Client: The target is the Veg protein from Bacillota.

Target sequence: MANNIVNIRQELSEQVGKEVKLTAYESRNRVVEHTGVLSNTYPSIFVIDLDSERDSVDRVSYSYIDVLTGSVELKFN

Starting minibinder sequence: EEEIELVLNVDDKEDVMEELHVALHRRFGAFSVRFVNDDAGQFIFFSGDYKYEVDYEYVGGTLYVRVVRIEEDQ

Here is the predicted structure of the unmutated complex.
């Protein structure tokens, strides 16, 4: 389990291209799940390409800070 | 309902997603950013008791962002 931002970023950078299930615990008891591919890691955020029923590929970004706090959970296949 | 405009210099188009997310996080506490097109798009996010509607456009090295903050109904 990573316990700082640098370790989280490093671990995620090694998983680029892999399918991921992301669970986000948003404010006001809102829980969101996404399934997609981890497509990029940037210095402060990472990006998931979502599976979409639409013709376009939606992308969503989350911060490494939210992974550190447990507000975002990732599960790779 | 509140409307706020941000104007950001982003020299590299590849940094637009990160610069947008960081700016929205810093200013409004954005948890996630949805990004369909590098040049322009729109999405919503929720933070605290508010819903935020975002429109953005990247033109000539400048990222223009318009944010409308709406008190969320229960």
């Amino acid at each position: 389990m990573a316990n700082n931002i640098v370790n989280i970023r490093q671990e995620l950078s090694e998983q680029v291209g892999k399918e991921v299930k992301l669970t986000a615990y948003e404010s006001r008891n809102r829980v969101v799940e996404h399934t997609g591919v981890l497509s990029n890691t940037y210095p402060s955020i990472f990006v998931i390409d979502l599976d979409s029923e639409r013709d376009s590929v939606d992308r969503v970004s989350y911060s490494y800070i939210d992974v550190l706090t447990g507000s975002v959970e990732l599960k790779f296949n | 309902e509140e409307e706020i405009e941000l104007v950001l210099n982003v020299d590299d188009k590849e940094d637009v997603m990160e610069e947008l997310h960081v700016a929205l996080h810093r200013r409004f506490g954005a948890f996630s950013v949805r990004f369909v097109n590098d040049d322009a798009g729109q999405f919503i996010f929720f933070s605290g008791d508010y819903k935020y509607e975002v429109d953005y456009e990247y033109v000539g090295g400048t990222l223009y962002v318009r944010v409308v903050r709406i008190e969320e109904d229960q």

Consultant: Every structure here, and every gain, loss or tie, is a computational estimate rather than a measurement.

Client: Relative to the starting design, our parent, would D38P be expected to raise or lower binding?

Consultant: Lower it, most likely, and by a lot. The binder's loop residue Asp38 forms a salt bridge with target Arg59. With proline, no reliable binding arrangement emerges, perhaps because it removes the charge and constrains the loop.

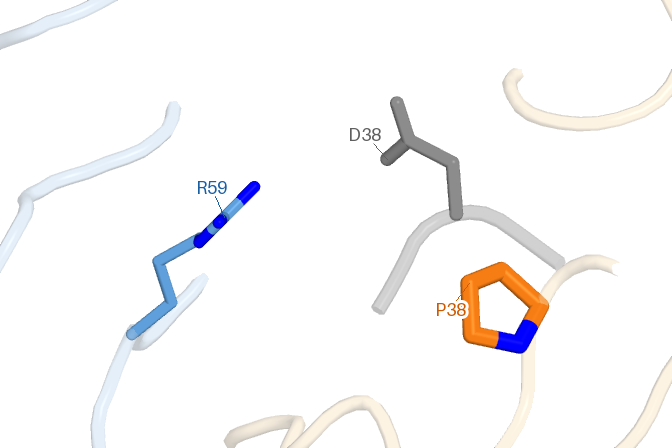
D38P beside target Arg59, with the old side chain gray, the new one orange and target residues blue. Throughout, dashed lines are the polar contacts of just the one model drawn; the text follows the consensus of the predictions, so the two can differ.

Client: Should the V22T candidate bind worse than the parent?

Consultant: No, it is predicted to bind about the same, so the parent stays. Val22, in the binder's first helix, only grazes target Ser44, and the similarly sized threonine does likewise.

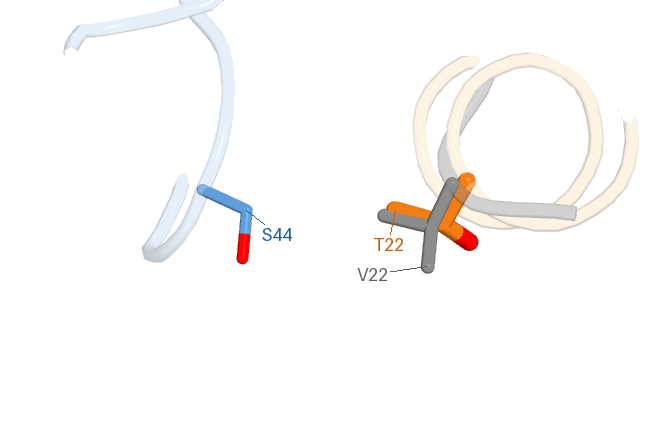
V22T beside target Ser44.

Client: Is H21T an improvement over the parent?

Consultant: No, it's a large predicted step backward. From the same helix, binder His21 rests against target Ile45, Ser61 and Tyr62 and hydrogen-bonds to Ser61. The candidate has no dependable placement; threonine may be too short to replace the ring's contacts.

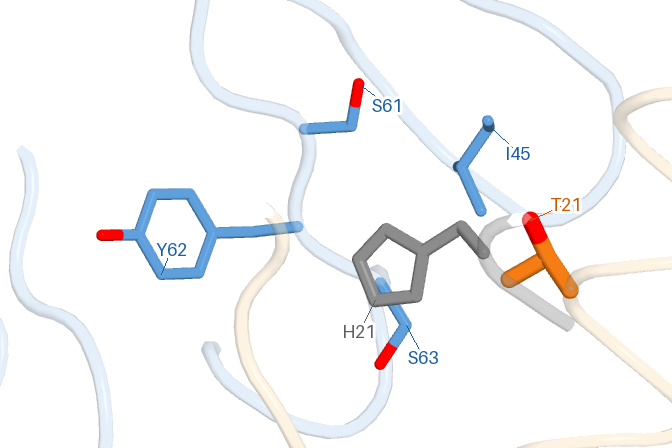
H21T with target Ile45, Ser61, Tyr62 and Ser63.

Client: Say whether H21Y raises binding.

Consultant: It doesn't; it lowers predicted binding, and the binder's position becomes uncertain. Tyrosine keeps a ring, but is longer and puts its polar group elsewhere, so it may not reproduce histidine's bond to target Ser61.

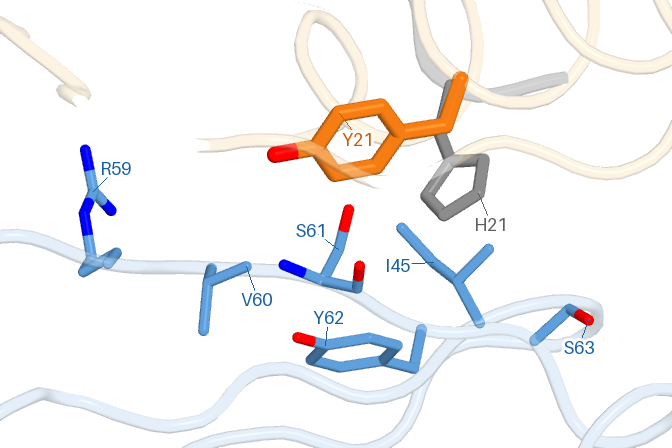
H21Y overlaid on the parent's pose, with target Ile45, Arg59, Val60, Ser61, Tyr62 and Ser63.

Client: Would E18P be expected to raise or lower binding?

Consultant: Lower it sharply, by the prediction. Binder Glu18 lies against target Tyr42, Pro43, Ser44 and Ile45 and hydrogen-bonds to the Ser44 backbone. No convincing complex emerges with proline, which cannot make that side-chain bond and may distort the first helix.

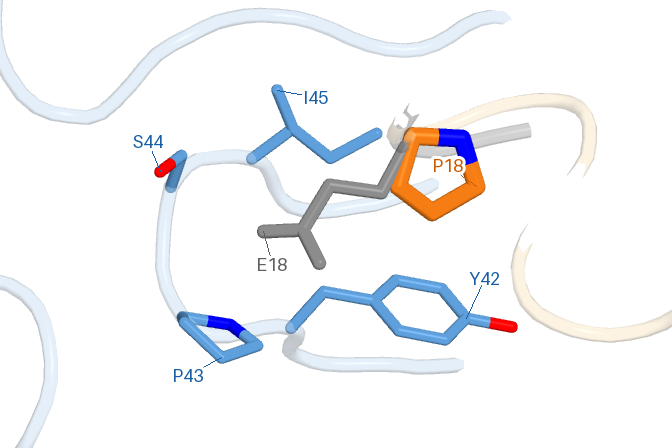
E18P overlaid on the parent's pose, with target Tyr42, Pro43, Ser44 and Ile45.

Client: Should F35M bind worse than the parent?

Consultant: No, it is predicted to bind far better, and becomes the new parent. Phe35, in the binder's second strand, pairs backbone to backbone with target Arg59, makes another hydrogen bond to it and leans against it. Met35 keeps just the backbone pairing, while binder His25 gains a hydrogen bond to target Asp66. Flexible methionine may let the binder settle better than the rigid ring does, though the local contacts alone don't explain the gain.

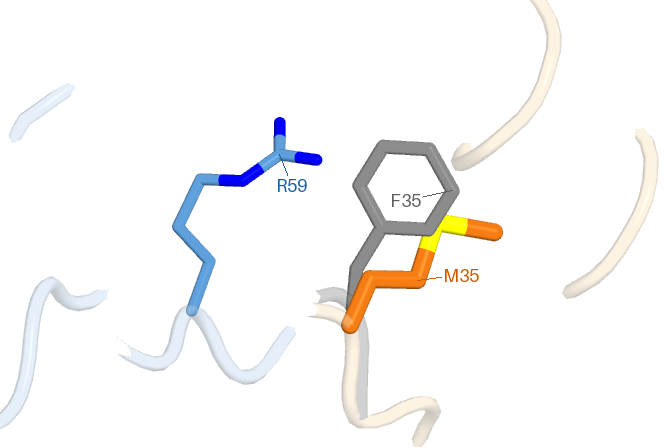
F35M beside target Arg59.

Client: Is R34Y an improvement over this new parent?

Consultant: No, it's a major setback in predicted binding. Arg34, also in the binder's second strand, lies against target Asp58 and forms a salt bridge with it. Tyrosine instead hydrogen-bonds to target Glu26 and His34 and touches target His34, Val57 and Val60. Meanwhile, binder Met17 loses its packing against target Val47, Arg59 and Val60. The new contacts apparently cannot repay those losses.

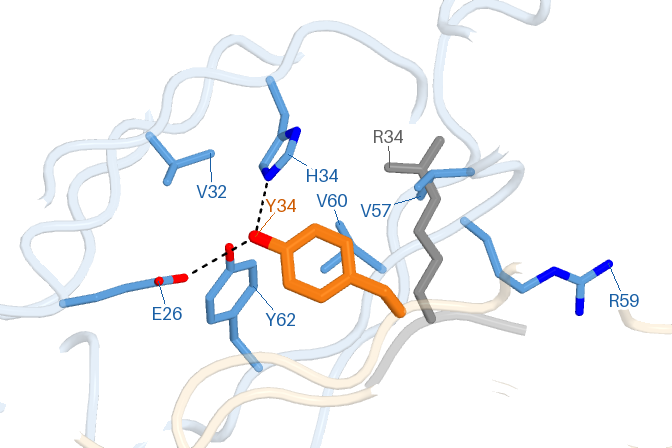
R34Y with target Glu26, Val32, His34, Val57, Arg59, Val60 and Tyr62.

Client: Say whether R34I raises binding.

Consultant: It doesn't; computed binding falls steeply, with no trustworthy arrangement. Isoleucine generally suits strands, but like tyrosine it offers target Asp58 no positive charge, which suggests the salt bridge matters.

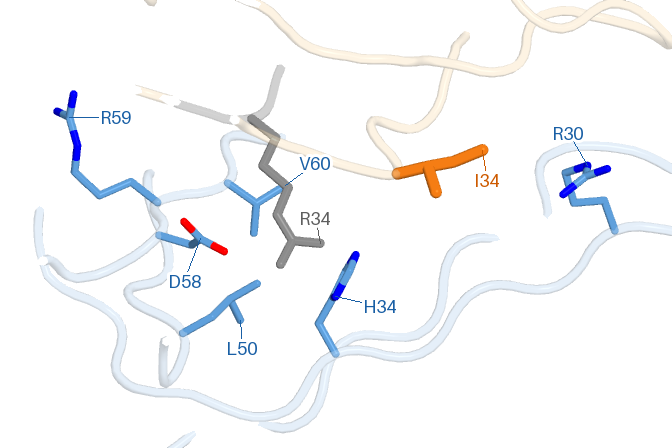
R34I overlaid on the parent's pose, with target Arg30, His34, Leu50, Asp58, Arg59 and Val60.

Client: Relative to the parent, would E18W raise or lower binding?

Consultant: It is expected to lower it greatly. Binder Glu18 here touches target Pro43, Ser44 and Ile45, still bonding to the Ser44 backbone. Bulky tryptophan leaves the complex unresolved. Like proline, it cannot accept a hydrogen bond through its side chain, a plausible shared cause.

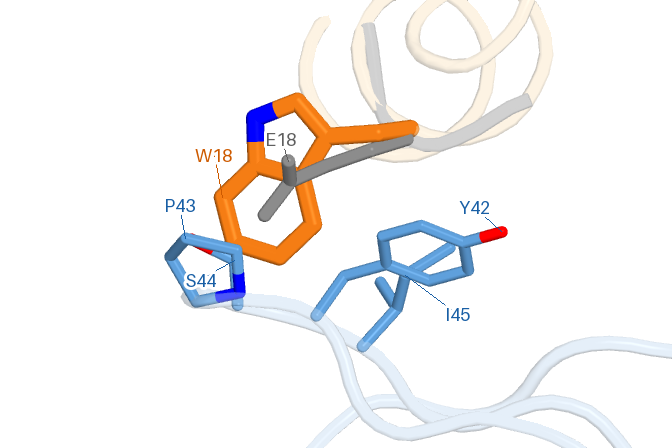
E18W overlaid on the parent's pose, with target Tyr42, Pro43, Ser44 and Ile45.

Client: Should the H21I candidate bind worse?

Consultant: Yes, far worse in the prediction, with no clear docking position. Isoleucine could in principle meet target Ile45 and Tyr62, but lacks histidine's flat shape and its bond to target Ser61. Hydrophobicity alone seems insufficient.

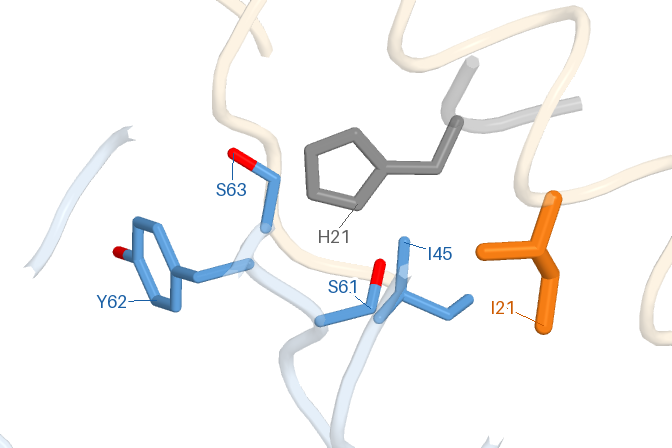
H21I with target Ile45, Ser61, Tyr62 and Ser63.

Client: Is E14N an improvement?

Consultant: No, modelled binding takes a big step backward. Glu14, in the binder's first helix, just brushes target Tyr42. Asn14 makes a backbone hydrogen bond to that tyrosine, and binder Glu18 trades packing against target Ser44 for Tyr42. Binder Val33 also loses a backbone hydrogen bond to target Ser61, and binder Glu72 its salt bridge with target Arg30. An edit at the edge may thus unsettle the wider interface.

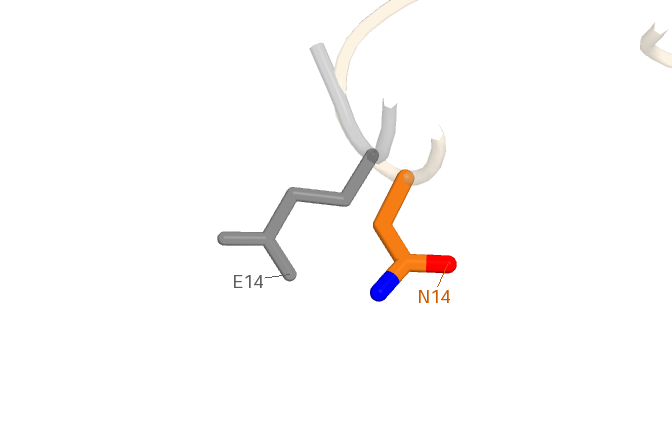
E14N, with no target residue close enough to be drawn.

Client: Say whether H21Y raises binding now that the parent carries Met35.

Consultant: It doesn't; predicted binding drops far below this parent's. Again, no credible arrangement replaces histidine's contacts with target Ile45, Ser61 and Tyr62. Together with threonine and isoleucine, this suggests the site needs both histidine's shape and its hydrogen bond.

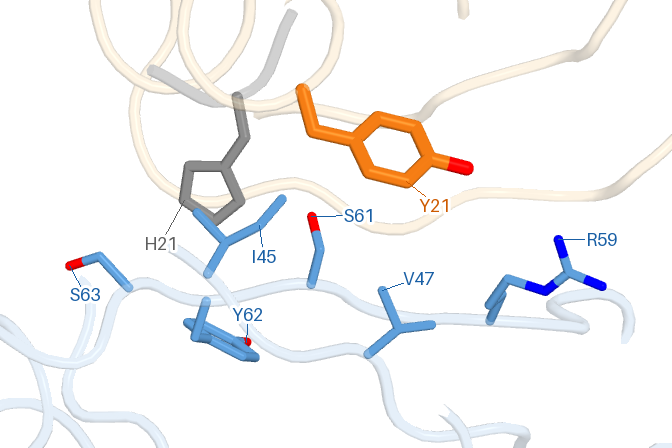
H21Y with target Ile45, Val47, Arg59, Ser61, Tyr62 and Ser63.

Client: Would D38P be expected to raise or lower binding in this parent?

Consultant: Lower it, most likely, again by a wide margin. The salt bridge from binder Asp38 to target Arg59 is removed, and the placement is unreliable. Proline alone cannot tell us whether lost charge or altered loop shape matters more.

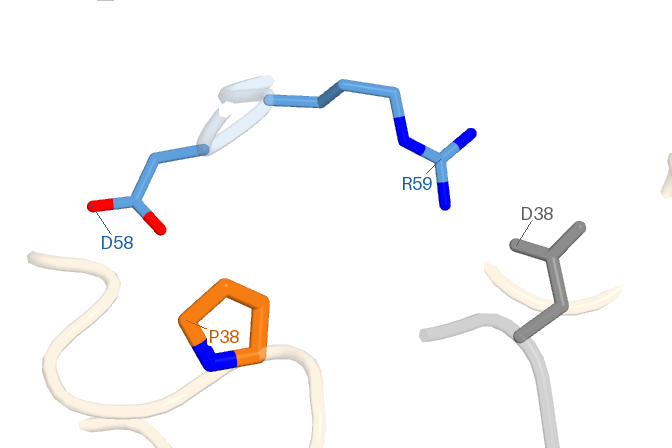
D38P overlaid on the parent's pose, with target Asp58 and Arg59.

Client: Should F31L bind worse than the parent?

Consultant: No, it is expected to bind better, and this candidate becomes the parent, keeping Met35. In a binder loop, Leu31 sits against target Glu26, Asp66 and Ser71, just as Phe31 does, while binder Arg34 gains contact with target Val60. The smaller side chain may fit this polar patch more easily and let the adjoining strand settle.

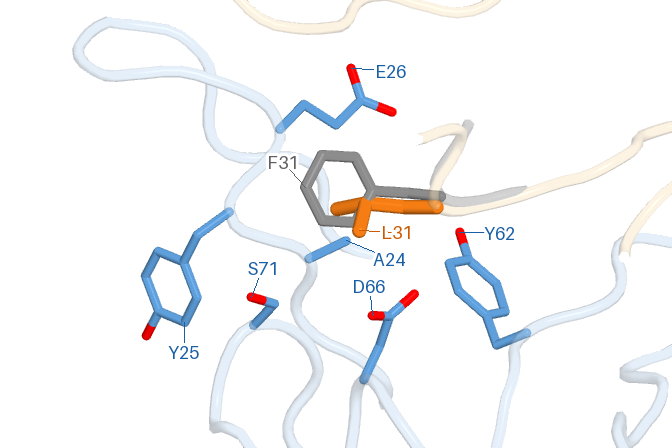
F31L with target Ala24, Tyr25, Glu26, Tyr62, Asp66 and Ser71.

Client: Is F46Y an improvement over that parent?

Consultant: No, it's predicted to be on par, and isn't kept. Either ring, on the binder's third strand, rests against target Arg30. Aromatic faces suit arginine's flat, charged end, and the added hydroxyl finds no new target partner.

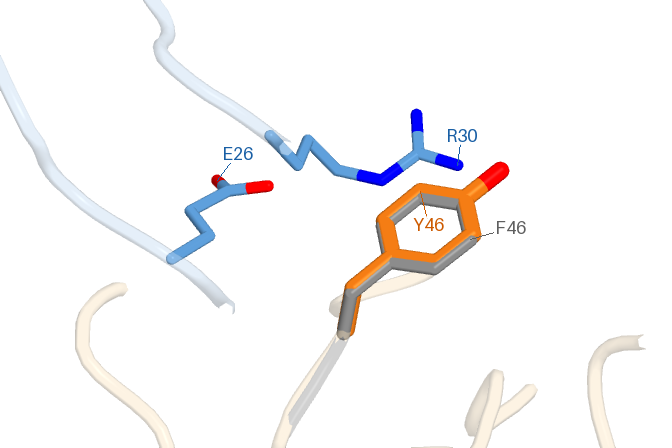
F46Y with target Glu26 and Arg30.

Client: Say whether D49N raises binding.

Consultant: It doesn't; computed binding is essentially flat, so the parent stays. The binder's loop residue Asp49 forms a salt bridge with target Arg28, and asparagine substitutes a hydrogen bond. A neutral polar partner seems sufficient here.

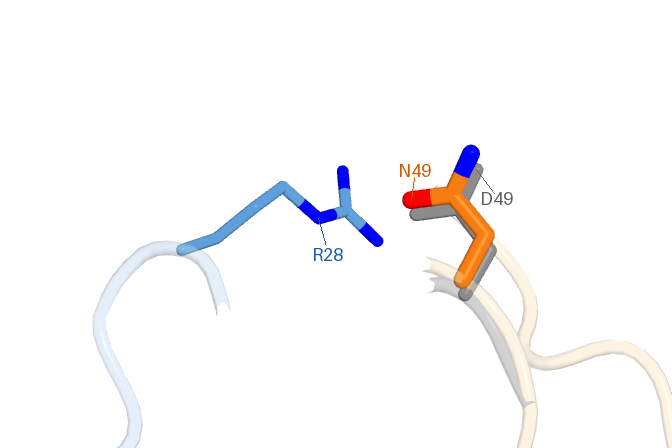
D49N beside target Arg28.

Client: Which design is best overall?

Consultant: The one carrying F35M and F31L. It is predicted to bind far better than the start, with a confidently modelled interface.

Final sequence: EEEIELVLNVDDKEDVMEELHVALHRRFGALSVRMVNDDAGQFIFFSGDYKYEVDYEYVGGTLYVRVVRIEEDQ

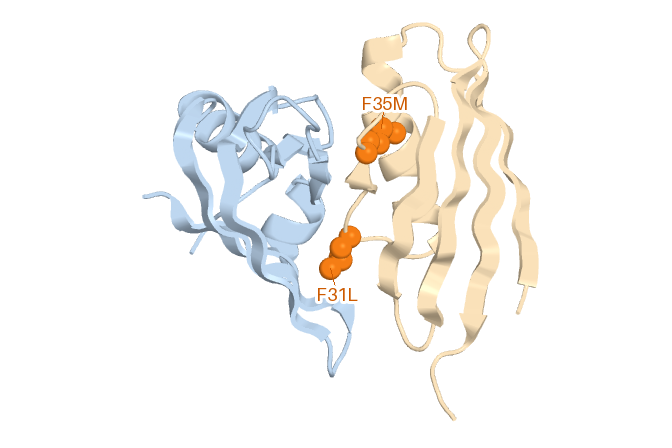
The whole final complex, target pale blue and binder pale orange, with the side chains changed by F31L and F35M as orange spheres.

Client: What does this target want from a binder?

Consultant: The predictions favor a strand and a helix working together. On the strand, binder Val33 and Met35 pair with the backbones of target Ser61 and Arg59. On the helix, hydrophobic Met17 covers target Val47 and Arg59 through Ser61, Glu18 hydrogen-bonds to target Ser44, and His21 supplies a compact polar ring at target Ile45, Ser61 and Tyr62.

Around that core, they favor complementary charges, with binder Arg34 facing target Asp58 and binder Asp38 facing target Arg59. Leucine at binder position 31 and methionine at 35 are preferred to phenylalanine. There is latitude for valine or threonine at 22, phenylalanine or tyrosine at 46, and aspartate or asparagine at 49.

They disfavor proline at binder positions 18 and 38, tryptophan at 18, asparagine at 14, and every tested replacement of His21 or Arg34. New contacts are best judged against what the rest of the interface gives up.